The target was a DUF2877 domain-containing protein from Microbacteriaceae.

Target sequence: MTPVATPVALSASSWDAALEETLSGGSRAQPHSTGPVAVAAGTRGAVHSVHGRVVNLRVGDGLIALAHESLDDAPWTVRLHAADWSALSGARVGDDVRITRNALSLSGGALVRVLLAPDGARSLTPDAGVPVGLPAALAVLDGVPSPAASTPFGALAADALSAGIRRLTRTARALLDGEPDAAEATTAAALRLLGLGEGLTPSGDDVLSGLAFVAAHPGFGLTALRHPLRLVAESAEQRTTLLSAVTLRAALEGRARARLHDLVGAIIAGDERAMHRAAAHTAEIGHTSGYDLLTGIRLGVVLALDIPRPSPFTEGDHR

Starting binder: MEDEDLKEWLKKLKKLKKLADKYKEEYKKDPDSPFKQVIHELDEEGERAIHIVIYKDEDYDNY

Every structure and every change in binding here came from prediction, not measurement.

## Round 1

Binding by the Asp5Trp, Leu16Val and His51Lys variant was predicted to trail far behind that of the incumbent, our starting design. In the original binder, Asp5 had formed a salt bridge with target Arg170, and Leu16, on the first helix, had nestled against target Phe153, Leu156 and Ala157. Binder His51, on the second strand, had also touched that phenylalanine. The variant could not be placed reliably, so no single replacement could be blamed.

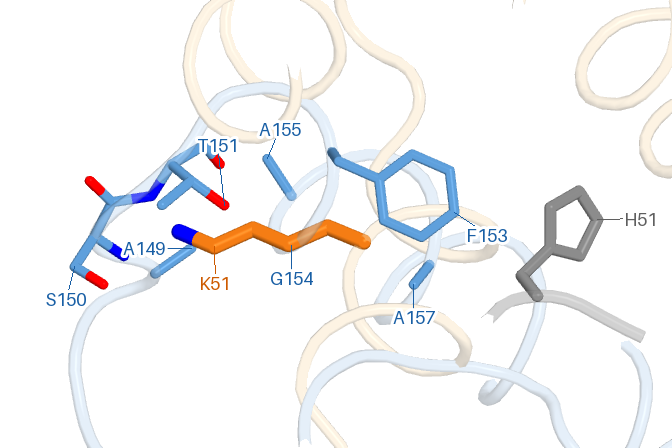
His51Lys, overlaid on the earlier pose, with the old side chain gray, the new one orange and target residues, including Phe153, blue. Only one of the repeated predictions is pictured each time, with dashes for its possible hydrogen bonds; the text counts only contacts that most of the models share.

## Round 2

Assessed against the target, the Trp9Asp, Asn62Ile and Tyr63Trp variant was predicted to bind far less strongly than the incumbent. The binder's helical Trp9 had lain across target Ala160, Gly164, Arg192 and Leu196, while its tail residues 62 and 63 only grazed the surface. No dependable pose emerged, but those earlier contacts made the loss of Trp9 a natural suspect.

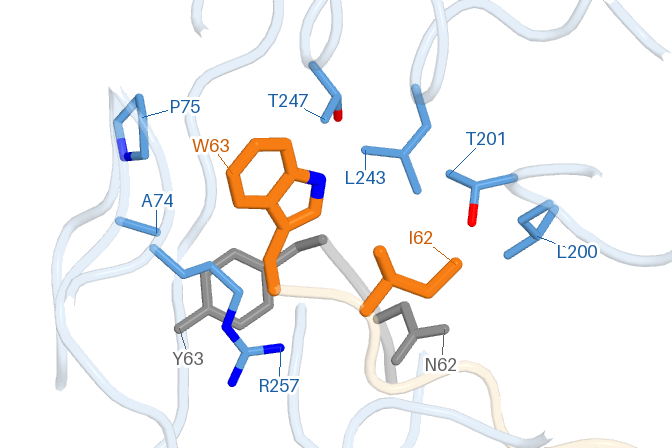
Tyr63Trp and Asn62Ile, with target Leu200, Leu243 and Arg257.

## Round 3

Trp9Asp alone appeared detrimental to predicted binding. The aspartate merely brushed target Ala163 and Arg167, so a short, charged side chain probably could not cover the largely nonpolar patch beneath the tryptophan. The setback was smaller than in round 2, suggesting that the tail replacements had contributed there.

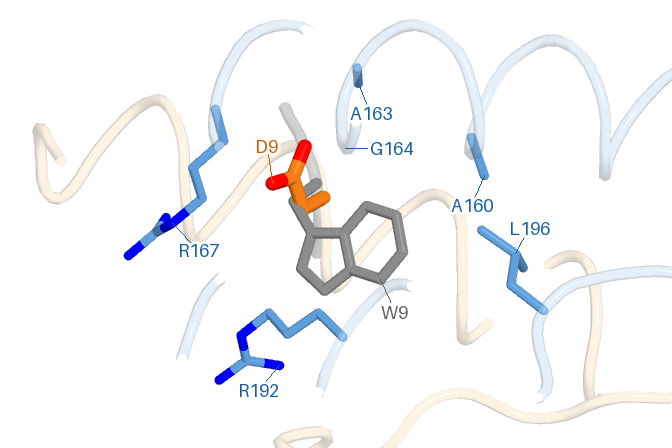
Trp9Asp, with target Ala160, Gly164, Arg192 and Leu196.

## Round 4

Predicted binding by the Arg48Tyr, Ile50Lys and Tyr63Phe variant resembled that of the incumbent. Binder Tyr48 removed a positive charge beside target Arg239, Lys50 hydrogen-bonded to the backbone of target Gln238, and Phe63 settled among target residues including Val54 and Leu71. That sensible chemistry brought no net gain, and the starting design stayed.

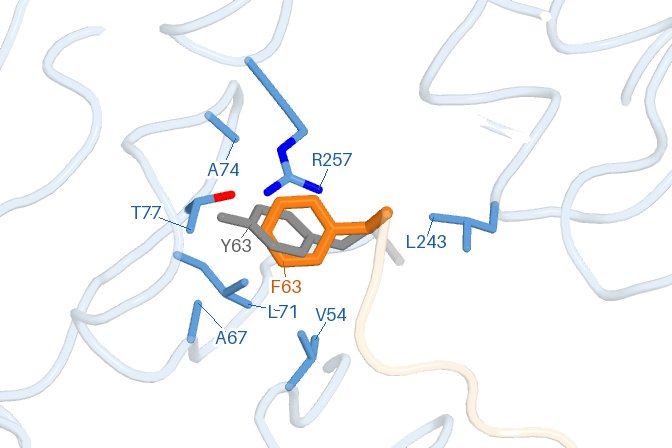
Tyr63Phe, with target Val54, Ala67, Leu71 and Arg257.

## Round 5

The Trp9Phe variant was expected to bind the target about as strongly as the incumbent, and was not kept. Phenylalanine covered the same patch as tryptophan and also reached target Ala163. Set beside the aspartate result, this suggested that the position needed a broad nonpolar face, which either ring could supply.

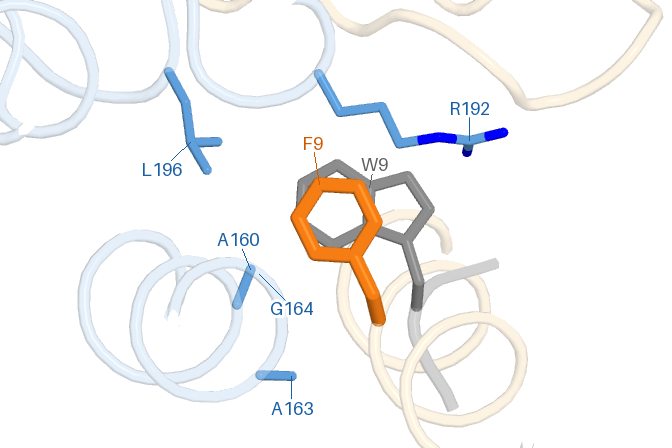
Trp9Phe, with target Ala160, Ala163, Arg192 and Leu196.

## Round 6

Together, Ile50Ala, His51Asn and Val53Asp appeared highly detrimental to modelled binding. All lay in the binder's second strand, whose backbone had hydrogen-bonded to target Gly195 and Gly199. No trustworthy pose remained to inspect, but putting a charge where valine had met target Phe153 was one plausible cost.

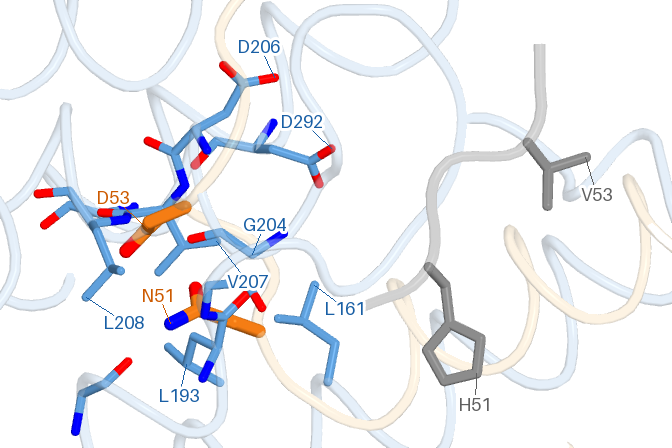
His51Asn and Val53Asp, overlaid on the earlier pose, with target Leu193, Leu194 and Asp206.

## Round 7

Predicted binding by the Glu58Trp variant surpassed that of the incumbent. The glutamate, in the loop after the binder's second strand, had lacked any lasting target contact. Tryptophan reached target Glu198, Gly199 and His287, while binder Asn62 gained hydrogen bonds to target Arg257 and the Glu284 backbone. The large ring probably anchored the loop on unused surface. This variant became the incumbent.

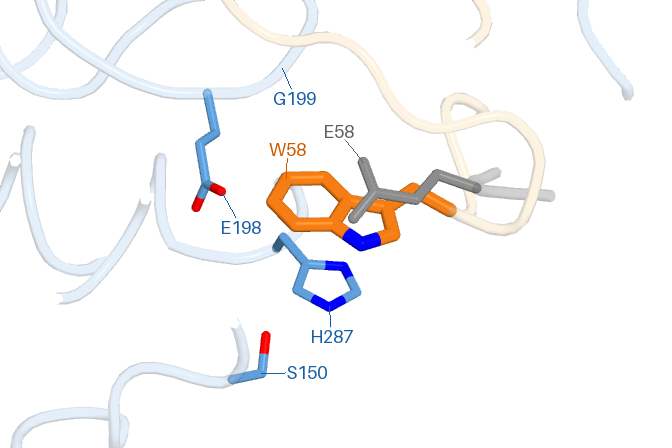
Glu58Trp, with target Glu198, Gly199 and His287.

## Round 8

Against the target, the Glu2Asp variant was computed to bind about as strongly as the new incumbent, and was set aside. Shortening this side chain gave up a salt bridge with target Arg167, a pairing at the binder's tip that apparently mattered little.

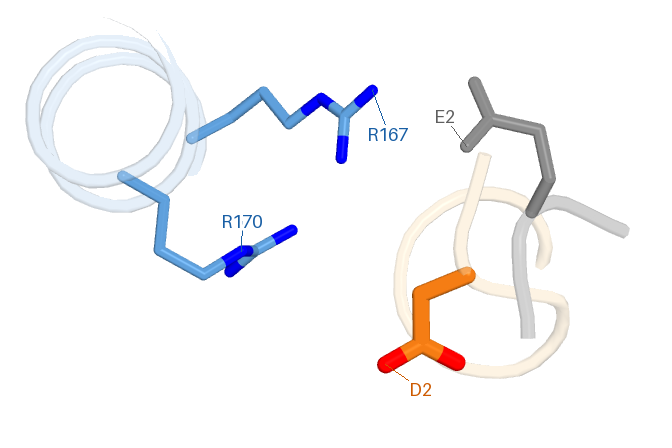
Glu2Asp, with target Arg167 and Arg170.

## Round 9

Lys12Glu, Ile52Val and Tyr63Trp together appeared inconsequential for predicted binding. On the binder's helix, Glu12 turned a salt bridge with target Asp159 into a meeting of like charges, but Glu8 gained a bridge to target Arg166. Binder Val52 still touched target Gly195 and Pro202, and Trp63 lay against target Val54, Leu200 and Leu243. Gains and losses may have cancelled, and the incumbent stayed.

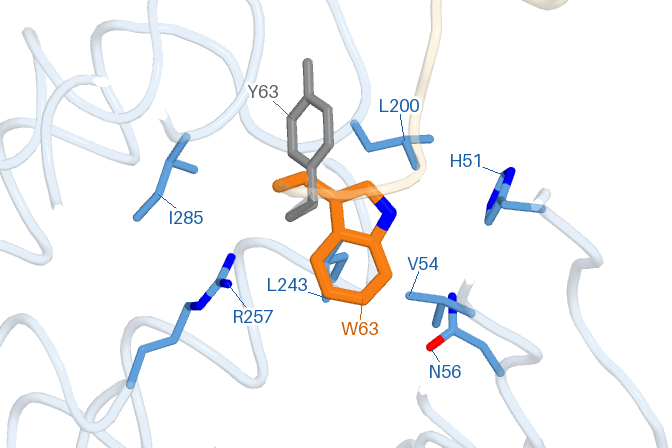
Tyr63Trp, with target Val54, Leu200 and Leu243.

## Round 10

Binding by the Lys12Tyr, Asp30Asn and His51Ser variant was predicted to exceed that of the incumbent. Binder Tyr12 traded the salt bridge with target Asp159 for added packing against target Leu156. Binder Ser51 gave up contact with target Phe153 but kept the backbone hydrogen bonds to target Gly195 and Gly197, while binder Asn30 stayed off the interface. Better nonpolar coverage may have helped, although no replacement was tested alone. All three were carried forward.

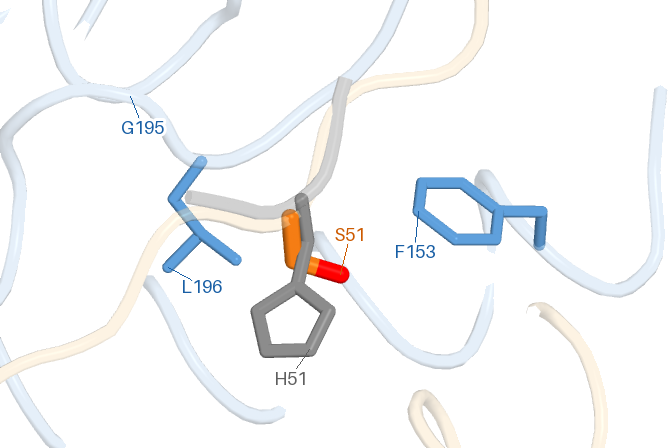
His51Ser, with target Phe153, Gly195 and Leu196.

## Round 11

The Leu13Ala, Ala20Gly and His40Ala variant was modelled as binding the target more strongly than the incumbent, and took its place. Binder Leu13 had only skimmed target Ala160 and Leu196. None of the new residues, in the binder's first helix and first strand, touched the target consistently, so the contacts did not explain the gain.

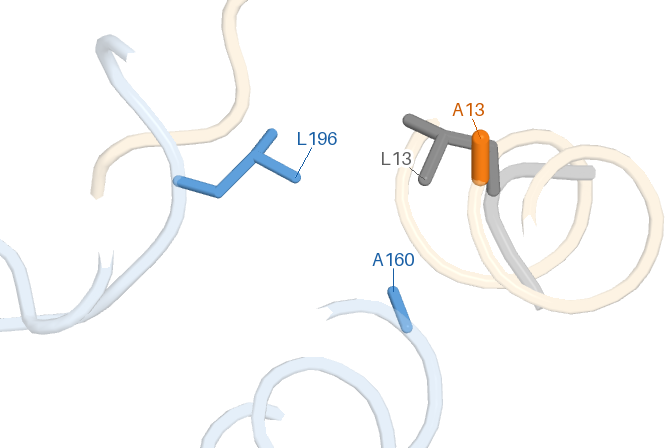
Leu13Ala, with target Ala160 and Leu196.

## Round 12

Trp9Tyr, Ile50Lys and Trp58Glu jointly appeared harmful to predicted binding. Binder Tyr9 preserved the packing against target Ala160 and Arg192, and Lys50 again reached the backbone of target Gln238. Binder Glu58 hydrogen-bonded to target His287 but lost the ring's packing. Since that reversed round 7, it was the likeliest cause.

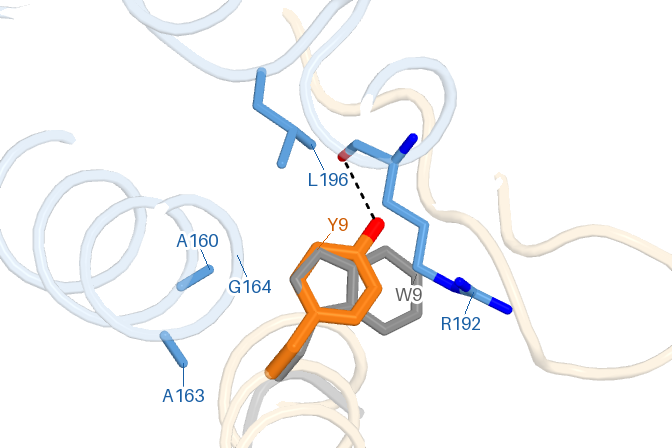
Trp9Tyr, with target Ala160, Arg192 and Leu196.

## Round 13

Computed binding by the Ala49Tyr, Ser51Tyr and Ile52Ser variant fell far short of the incumbent's. Binder residues 49 and 51 had held the target through backbone hydrogen bonds, and Ile52 had rested on target Gly195, Pro202 and Thr240. Bulky rings may have crowded the strand while serine removed packing, but without a credible pose this remained conjecture.

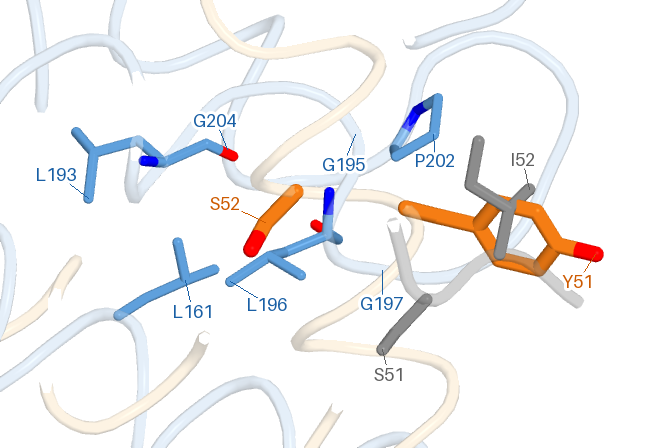
Ser51Tyr and Ile52Ser, overlaid on the earlier pose, with target Gly195, Gly197 and Pro202.

## Round 14

The Trp9Glu, Ser51Val and Ile54Asn variant was predicted to hold the target less strongly than the incumbent. Binder Glu9 gained a salt bridge with target Arg167 but left target Ala160. Binder Val51 kept the strand paired, while Asn54 swapped packing against target Leu200 for a hydrogen bond to the target's Gly199 backbone. New polar contacts apparently could not repay the lost nonpolar ones.

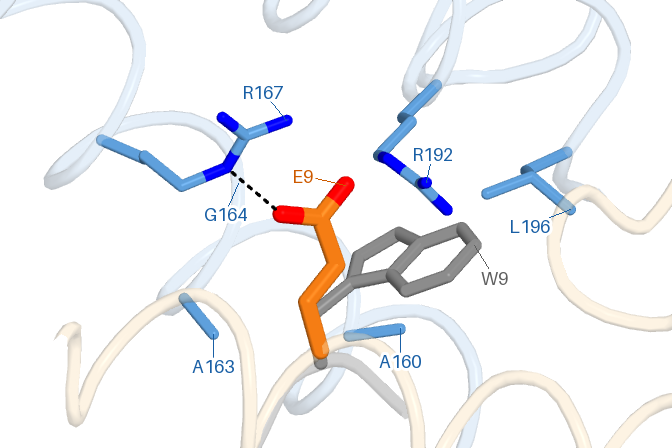
Trp9Glu, with target Ala160, Arg167 and Arg192.

## Round 15

Glu47Asp, Ala49Phe and Tyr55Asp together appeared severely detrimental to computed binding. Binder Asp47 formed a salt bridge with target Arg192, and Phe49 pressed against target Leu194 and Gly195. However, binder Asp55 lost the tyrosine's hold on target Glu198, and binder Ser51 lost its backbone bond to target Gly197. Added bulk at one end and charge repulsion at the other may have loosened the strand.

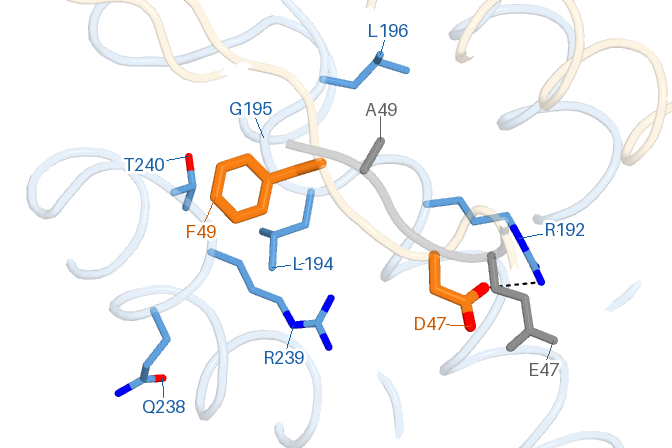
Ala49Phe and Glu47Asp, with target Arg192, Leu194 and Arg239.

## Round 16

Binding by the Leu16His, Arg48Tyr and Ser51Asp variant was expected to lag far behind that of the incumbent. No convincing complex emerged. Tyr48 had been tolerated in round 4's combination, so suspicion fell on the polar histidine facing target Phe153 and Leu156, and on the charge within the binder's paired strand.

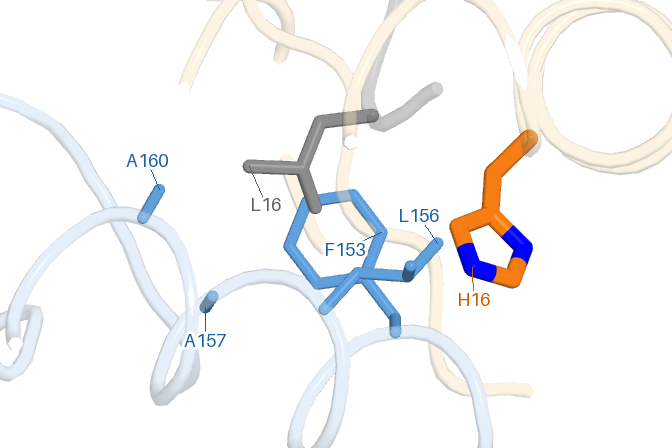
Leu16His, overlaid on the earlier pose, with target Phe153, Leu156 and Ala157.

## Round 17

Assessed against the target, the Val53Gly variant was predicted to bind less strongly than the incumbent. Glycine kept the backbone hydrogen bonds to target Gly197 and Gly199 but lost the contact with target Phe153. Valine probably supplied both nonpolar packing and a preference for strand geometry.

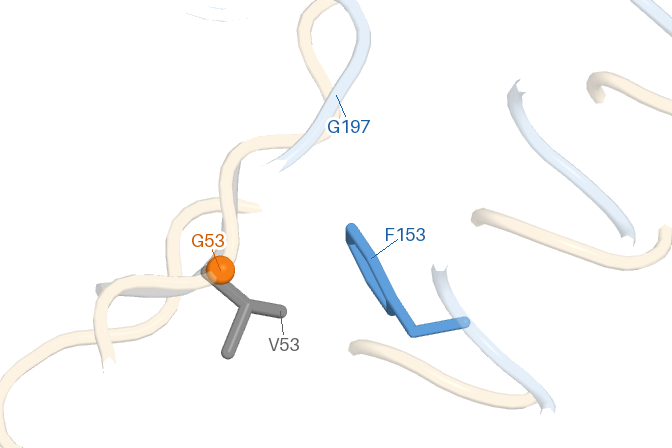
Val53Gly, with target Phe153 and Gly197.

## The design and its lessons

The best design came from round 11, with predicted binding far stronger than at the start and a confidently modelled interface. It carried Lys12Tyr, Leu13Ala, Ala20Gly, Asp30Asn, His40Ala, His51Ser and Glu58Trp.

Final binder: MEDEDLKEWLKYAKKLKKLGDKYKEEYKKNPDSPFKQVIAELDEEGERAISIVIYKDWDYDNY

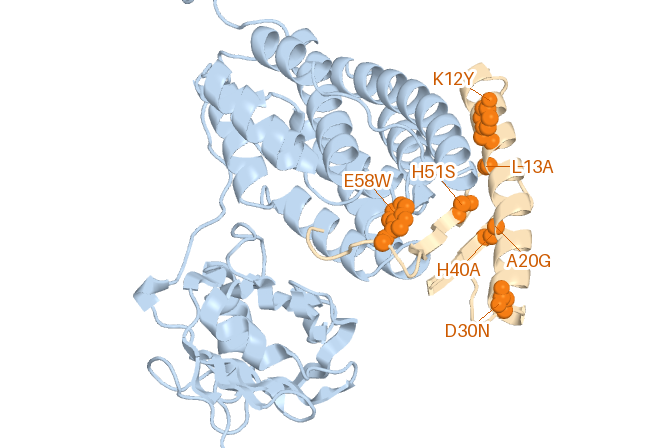
The final complex, with the target pale blue, the binder pale orange and side chains that differ from the start as orange spheres.

So what did this target want? The predictions favored a binder helix with a nonpolar face: tryptophan or phenylalanine at 9 and, on evidence from combined replacements, tyrosine at 12 and leucine at 16. They favored a strand paired with the target's backbone from Gly195 to Gly199, with binder Val53 against target Phe153. Less directly, they supported small residues at binder positions 49 and 51, branched nonpolar ones at 52 and 54, and tyrosine at 55. Tryptophan at binder position 58 gave the only gain traced to a single replacement.

The predictions disfavored acidic residues at binder position 9, glycine at 53, and combinations that put large rings at 49 or 51 or charges at 51, 53 or 55. Extra salt bridges were generally a poor trade for nonpolar packing and an intact strand pairing.